# Tuning a minibinder against a heptose bisphosphate phosphatase

The target was D,D-heptose 1,7-bisphosphate phosphatase from a Verrucomicrobiota bacterium.

Target sequence: MKVGIFLERDGVLTTARTDRSPTSLAEFHVNQDAAPVLKKLKDAGFILIVTTNQPGLSQGTLPRRELDRMHDLLRRELPIDDLLLCPHEESDQCPCRKPKPGLFQEARFKWQLDLERSFVVSDKWQDAVAARACGCTSVLIESKWIGHVHRDFLVPDLAAAANKILQLHCIGTVTA

Starting binder: GAQTEAYYEQYRAEMLAELREIKEKLLEKYPDASKLPRAELDDIIDEALADTPNPDDEYRFFLRMLIRQ

Modelled complex:
Amino acid sequence: MKVGIFLERDGVLTTARTDRSPTSLAEFHVNQDAAPVLKKLKDAGFILIVTTNQPGLSQGTLPRRELDRMHDLLRRELPIDDLLLCPHEESDQCPCRKPKPGLFQEARFKWQLDLERSFVVSDKWQDAVAARACGCTSVLIESKWIGHVHRDFLVPDLAAAANKILQLHCIGTVTA
Amino acid sequence: GAQTEAYYEQYRAEMLAELREIKEKLLEKYPDASKLPRAELDDIIDEALADTPNPDDEYRFFLRMLIRQ
Repeated sequence: MKVGIFLERDGVLTTARTDRSPTSLAEFHVNQDAAPVLKKLKDAGFILIVTTNQPGLSQGTLPRRELDRMHDLLRRELPIDDLLLCPHEESDQCPCRKPKPGLFQEARFKWQLDLERSFVVSDKWQDAVAARACGCTSVLIESKWIGHVHRDFLVPDLAAAANKILQLHCIGTVTA
Repeated sequence: GAQTEAYYEQYRAEMLAELREIKEKLLEKYPDASKLPRAELDDIIDEALADTPNPDDEYRFFLRMLIRQ
């Protein structure tokens, strides 16, 4: 089985940190500092999967053409293997909107992941709750959105998250 | 590089030896721990580490990995 790293899109792989997701390519700014960090994780053999809640799709505030352009840019600039999104509002009671674990479980089947050995990197509390619900290890990046929920690790930035994961993976390969 | 790798090798060996002893004691009390949902397992791990001074997040992570094997 493979090991995954799930990455929140907004505020982790993008530099514009606002309370609202971008709704156009003009608002969408890829974090260029993420590319060398993600390359180190790819070189270590991780499957890199972006996850994002995008309720603007069901609300009609996020045109699909703009989303496709933003995600085409993200795939061009960052070495990610896949990108999974939930288009639902909270009131839709879907299984995929974080803090529910549905996106991570979908990735498990698609990529044949060992979720117990996989990591979730995010600056938002919803990802920590979803990670715990499906047995992933959460590595939260310090932010105003992390809340007071259980998390496995707290780090200052994406580079520190990657270094922590690499350290844990190196030690963990001896225990296997 | 090599200095960093030597440090983690030494740290790993000491930590893993301690955690294997803690795992054995934990499994005597909770023989089904390896099958518990994550939240219940976390509570049992916190109990097992109660006498460890300032257990760091890596202790919790590796104890969980040893139990889930």

All structures and binding effects described here were predicted by a model, and none was measured experimentally.

## 1. Y8->F

The Y8->F mutant ranked about level with the starting design, which remained the template. Tyrosine in the binder's first helix only grazed target Q167, and phenylalanine did the same, so the hydroxyl apparently contributed little.

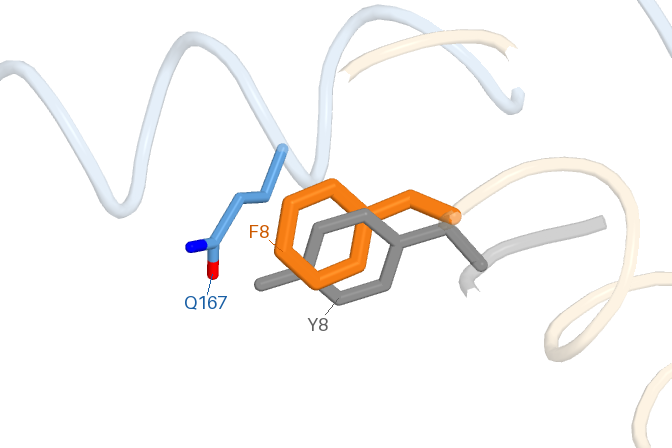
Y8->F beside target Q167, with the old side chain in gray, the new one in orange and target residues in blue. Only one of the repeated predictions is pictured each time, with dashes for its possible hydrogen bonds; the text goes by what most predictions agree on, which may be fewer bonds.

## 2. Q69->L

Q69->L left predicted binding essentially unchanged and was not kept. The binder's terminal glutamine had hydrogen-bonded to the backbone of target T175. Leucine cannot do that with its side chain and leaned on target R117 instead, perhaps an even trade.

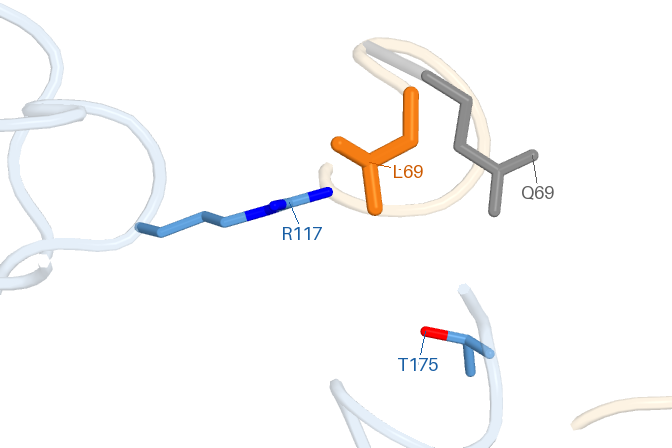
Q69->L with target R117 and T175.

## 3. A6->E/Q10->A/E58->D

A6->E/Q10->A/E58->D was predicted to stabilize the complex and became the template. Binder positions 6 and 10, in helix 1, had no lasting contact with the target before or after. In helix 3, the shorter aspartate kept the salt bridge to target K164 but gave up glutamate's packing against target L168. These contacts do not explain the gain, and no single mutation can be credited.

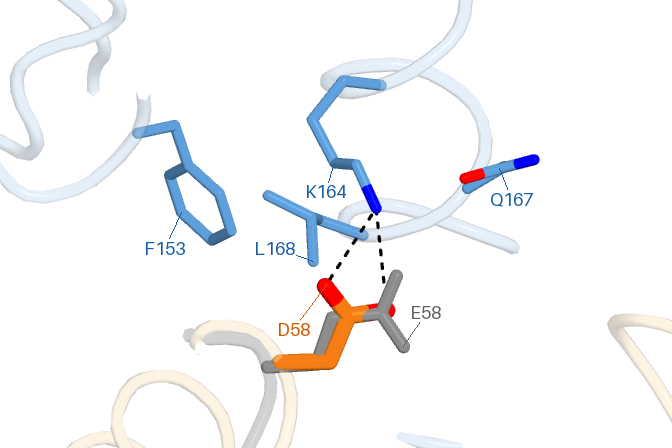
E58->D among target F153, K164, Q167 and L168.

## 4. D58->H

With D58->H, the binder was predicted to bind more weakly. Histidine hydrogen-bonded to target Q167 and rested against it and L168, but the salt bridge to target K164 disappeared. Contacts shifted elsewhere too, with binder F61 losing touch with target F153. The new interactions seemingly could not replace an acid paired with the lysine, and D58 stayed.

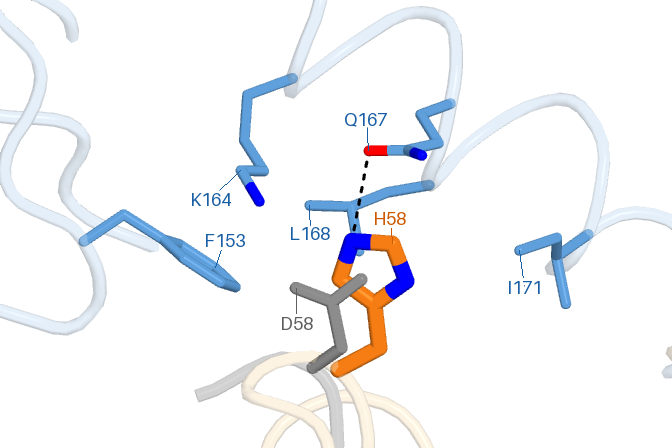
D58->H with target F153, K164, Q167, L168 and I171.

## 5. L16->D/D58->A/F62->Y

The combination L16->D/D58->A/F62->Y ranked lower than the template. Binder D16 reached target T175, where leucine had made no stable contact. Y62 retained phenylalanine's packing on target L168 and added I171. Alanine at 58 lost the salt bridge to target K164, although neighboring binder D57 took over that pairing. Removing D58 may have hurt again, but the other mutations could also be responsible.

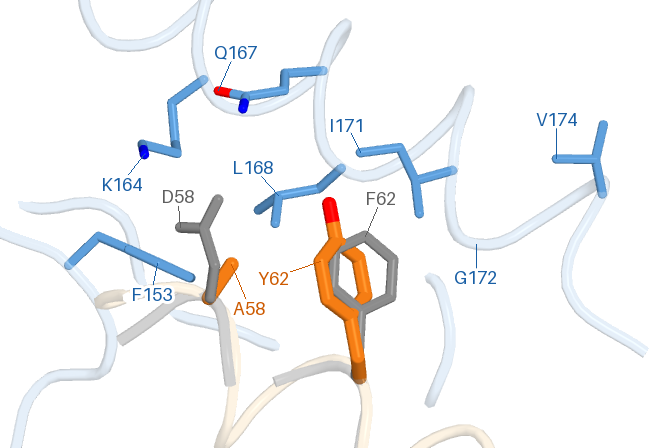
F62->Y and D58->A near target F153, K164, Q167, L168, I171, G172 and V174.

## 6. R20->Q/D42->W/Q69->F

R20->Q/D42->W/Q69->F was predicted to destabilize the complex severely. Binder position 20 stayed clear of the target, while F69 settled against target R117. In helix 2, D42 had formed a salt bridge with target R132; tryptophan could lie against that arginine but offered no opposite charge. The lost bridge is a plausible cause, though this mutant did not isolate it.

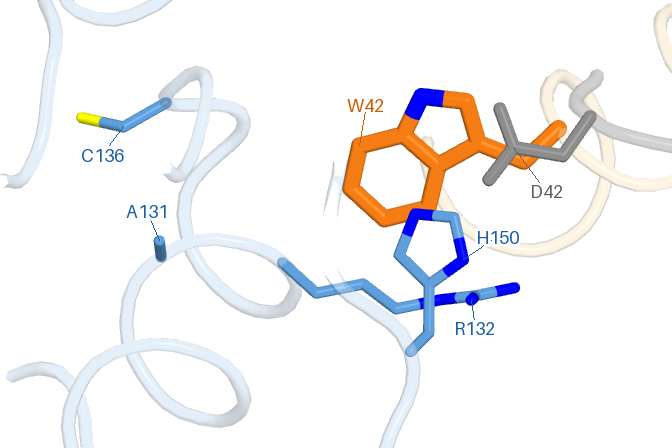
D42->W with target A131, R132, C136 and H150.

## 7. F62->K

Predicted binding was much weaker for F62->K. The phenylalanine in binder helix 3 had sat against target L168. Lysine abandoned that contact for target I171, touching it and hydrogen-bonding to its backbone. A flexible, charged side chain was probably a poor substitute for a ring covering a hydrophobic surface, even with a hydrogen bond in return.

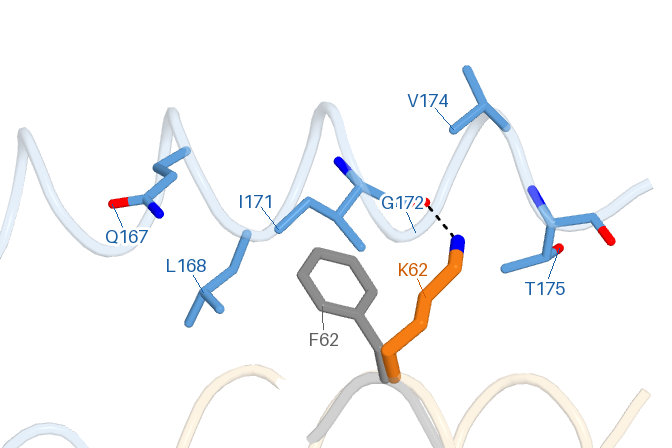
F62->K with target Q167, L168, I171, G172, V174 and T175.

## 8. D57->Y

D57->Y made no appreciable difference to the ranking, so the template was retained. Aspartate and tyrosine both packed against target F153. This spot on binder helix 3 seemed to accept very different side chains, with no evident reward for a second aromatic ring beside the target's.

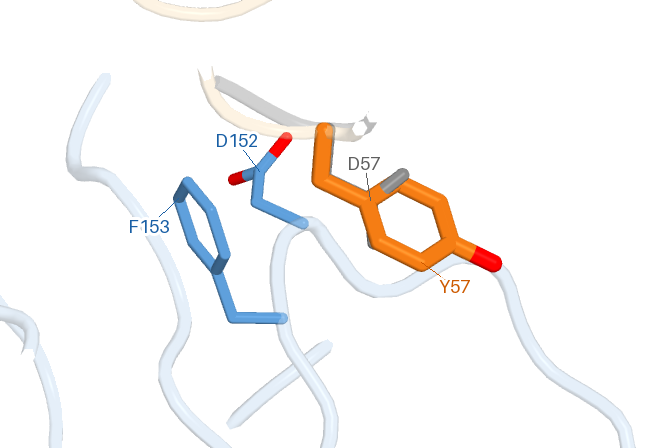
D57->Y next to target D152 and F153.

## 9. R68->I

The R68->I mutant was predicted to bind more tightly and became the new template. Arginine, near the end of binder helix 3, had both packed against target E116 and formed a salt bridge with it. Isoleucine kept only the packing.

The contacts alone do not account for the improvement. One possibility is that this charge pair barely repaid the cost of shedding water and immobilizing a long side chain, so a compact nonpolar residue served better.

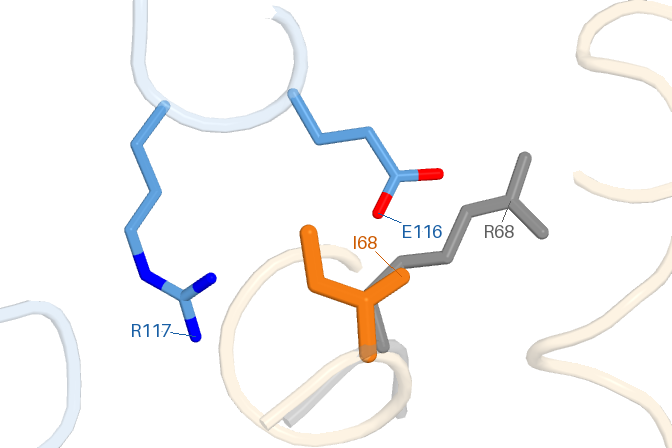
R68->I beside target E116 and R117.

## 10. F61->Q

F61->Q ranked far lower, and the model could not place the mutant on the target with confidence. In the template, this helix 3 phenylalanine nestled among target F119, T137, F153 and L168. That largely hydrophobic patch suits an aromatic ring, and a polar amide likely removed a central anchor of the interface.

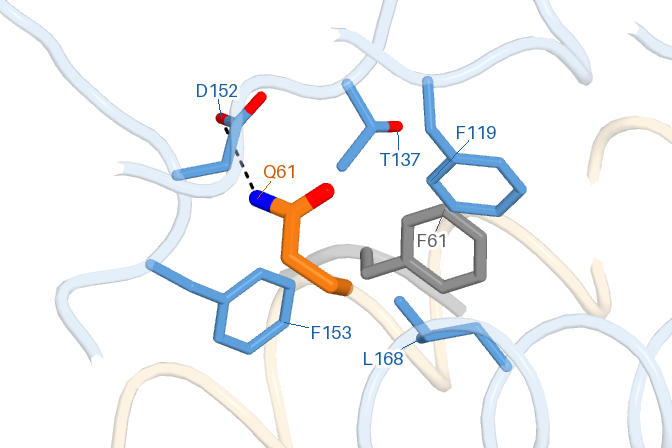
F61->Q with target F119, T137, D152, F153 and L168.

## 11. E5->N/Y8->F/M65->Q

Together, E5->N/Y8->F/M65->Q were predicted to destabilize the complex. Binder position 5 remained out of contact, and F8 lost the packing that Y8 made against target Q167 in this template. Binder R12 also lost its hydrogen bond to the Q167 backbone and touched target I171. In helix 3, methionine had brushed target E116 and R117, whereas Q65 hydrogen-bonded to the E116 backbone. This mutant alone could not show which change mattered.

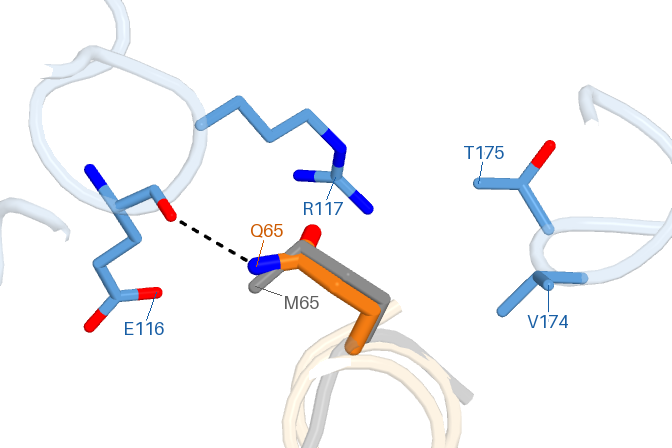
M65->Q, from the combined mutant, with target E116, R117, V174 and T175.

## 12. M65->Q

On its own, M65->Q also ranked lower, so it could account for the preceding result. Glutamine again replaced methionine's light contacts with a hydrogen bond to the backbone of target E116. An amide must give up water to make such a bond, and the site may simply prefer a nonpolar side chain. M65 was kept.

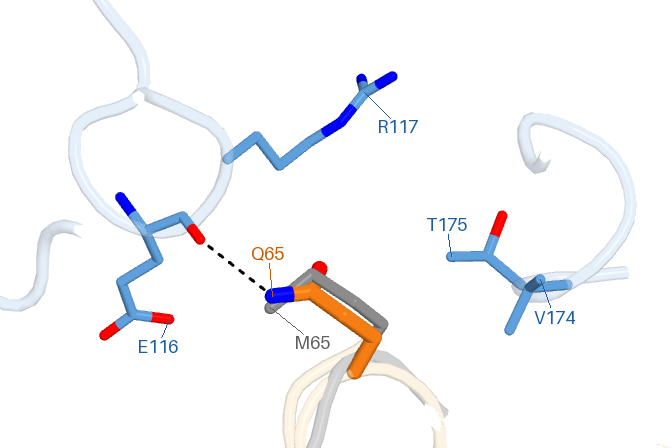
The single mutation M65->Q with target E116, R117, V174 and T175.

## 13. A2->V

Predicted stability held steady with A2->V, which was not adopted. Neither residue, at the start of binder helix 1, made sustained contact with the target, so the extra bulk presumably had nothing to act on.

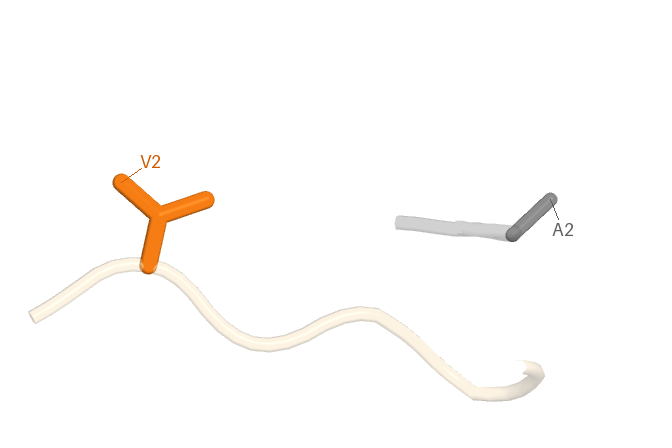
A2->V with the old binder overlaid on the new pose and no target residue near enough to draw.

## 14. R64->H

A binder carrying R64->H was predicted to bind more weakly. From helix 3, arginine had hydrogen-bonded to target T137 and formed a salt bridge with target D152. Histidine, shorter and mostly uncharged, held neither. Binder D42 gained a hydrogen bond to target H150 but also came close to the like-charged D152. Both reach and positive charge appeared to matter at position 64.

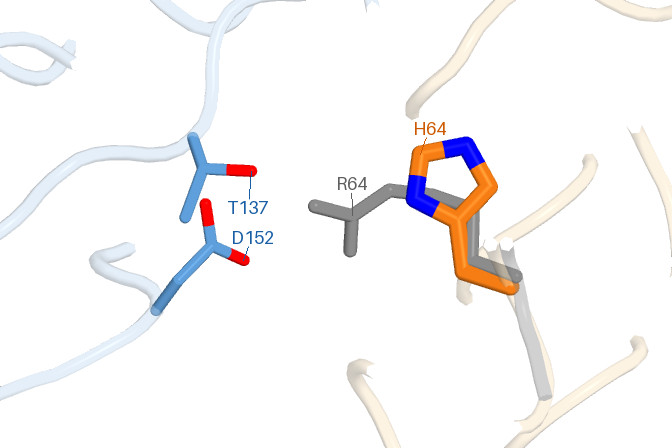
R64->H facing target T137 and D152.

## 15. E5->N

E5->N ranked about the same as the template and was set aside. Neither side chain at this helix 1 position engaged the target. The result supported M65->Q as the main liability in mutant 11.

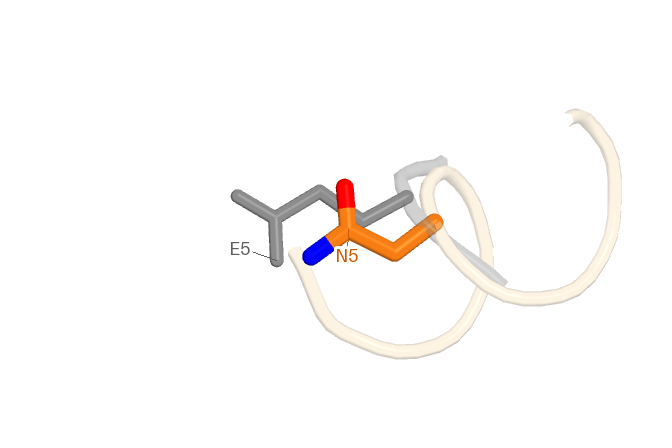
E5->N, with no target residue close enough to be shown.

## 16. R12->Y/D42->N/L66->R

R12->Y/D42->N/L66->R was predicted to bind far more weakly. Binder R12 had hydrogen-bonded to the backbone of target Q167 and packed against C170, while tyrosine lay against target I171 instead. Neutral N42 lost the salt bridge and only skimmed target R132 and H150. R66 just reached target T175, where leucine had no regular contact.

As in mutant 6, a large drop accompanied the loss of the acid at 42. That is suggestive, but both mutants carried other changes.

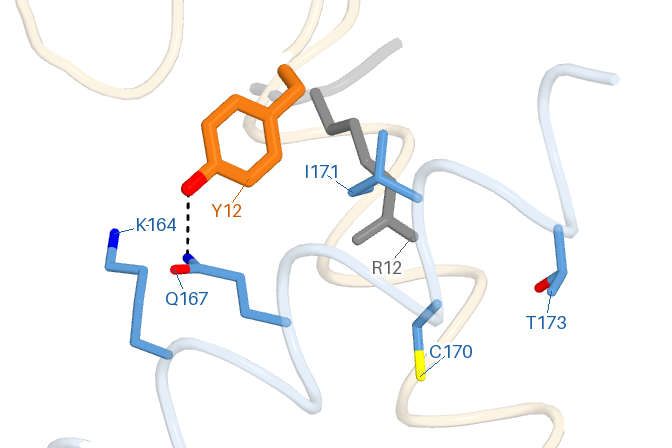
R12->Y with target K164, Q167, C170, I171 and T173.

## 17. R64->E

R64->E ranked far below the template and yielded no reliable binding pose. The mutation removed the arginine that had engaged target T137 and D152. In the template's arrangement, glutamate would face an aspartate, and that repulsion may explain why reversing the charge cost more than histidine did.

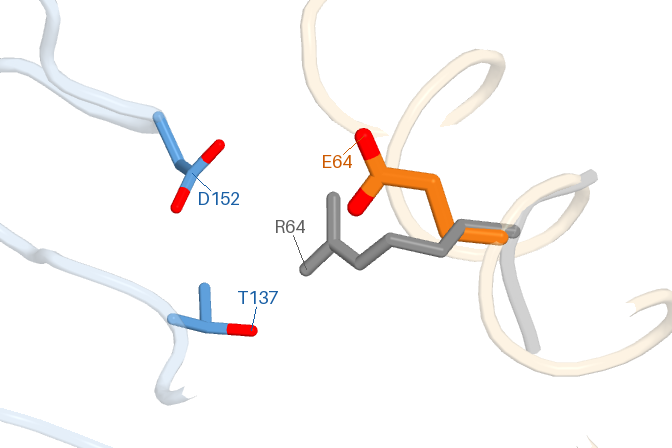
R64->E overlaid on the template's pose, with target T137 and D152.

## What the predictions favor

The best design was mutant 9, which carried A6->E/Q10->A/E58->D/R68->I. It ranked higher than the starting binder, and its interface was predicted with confidence.

Final binder: GAQTEEYYEAYRAEMLAELREIKEKLLEKYPDASKLPRAELDDIIDEALADTPNPDDDYRFFLRMLIIQ

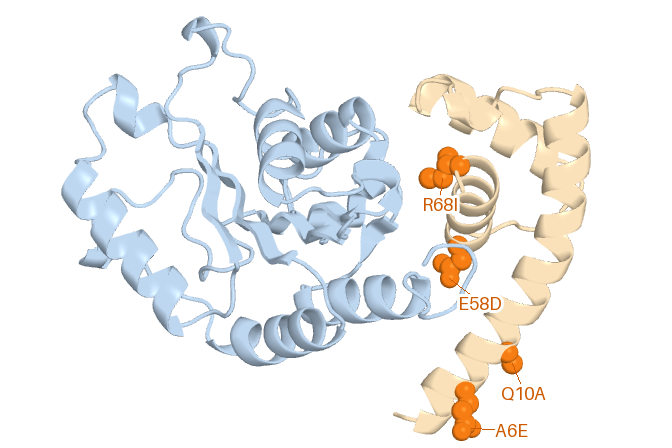
The final complex, with the target in pale blue, the binder in pale orange and side chains that differ from the start as orange spheres.

The predictions favor a hydrophobic center on binder helix 3, with F61 against target F119, T137, F153 and L168, and F62 against L168. Farther along, near target E116, they prefer nonpolar side chains: methionine over glutamine at 65, and isoleucine over arginine at 68.

Around that center, they favor well-placed charges. The clearest case is binder R64, long and positive, reaching target T137 and D152. An acid at 58 opposite target K164 also looks valuable, as does one at 42 opposite target R132, though the latter was only changed in combinations. Binder R12 held the target's Q167 backbone, and binder R38 engaged the target's C136 backbone and D152 despite sitting near the like-charged R132. Neither was tested alone.

Binder positions 2, 5, 8, 57 and 69 tolerated the single substitutions tried. The changes to avoid, by these predictions, are polar or charged replacements for F61 and F62, a short or acidic residue at 64, and giving up hydrophobic contact merely to gain a hydrogen bond.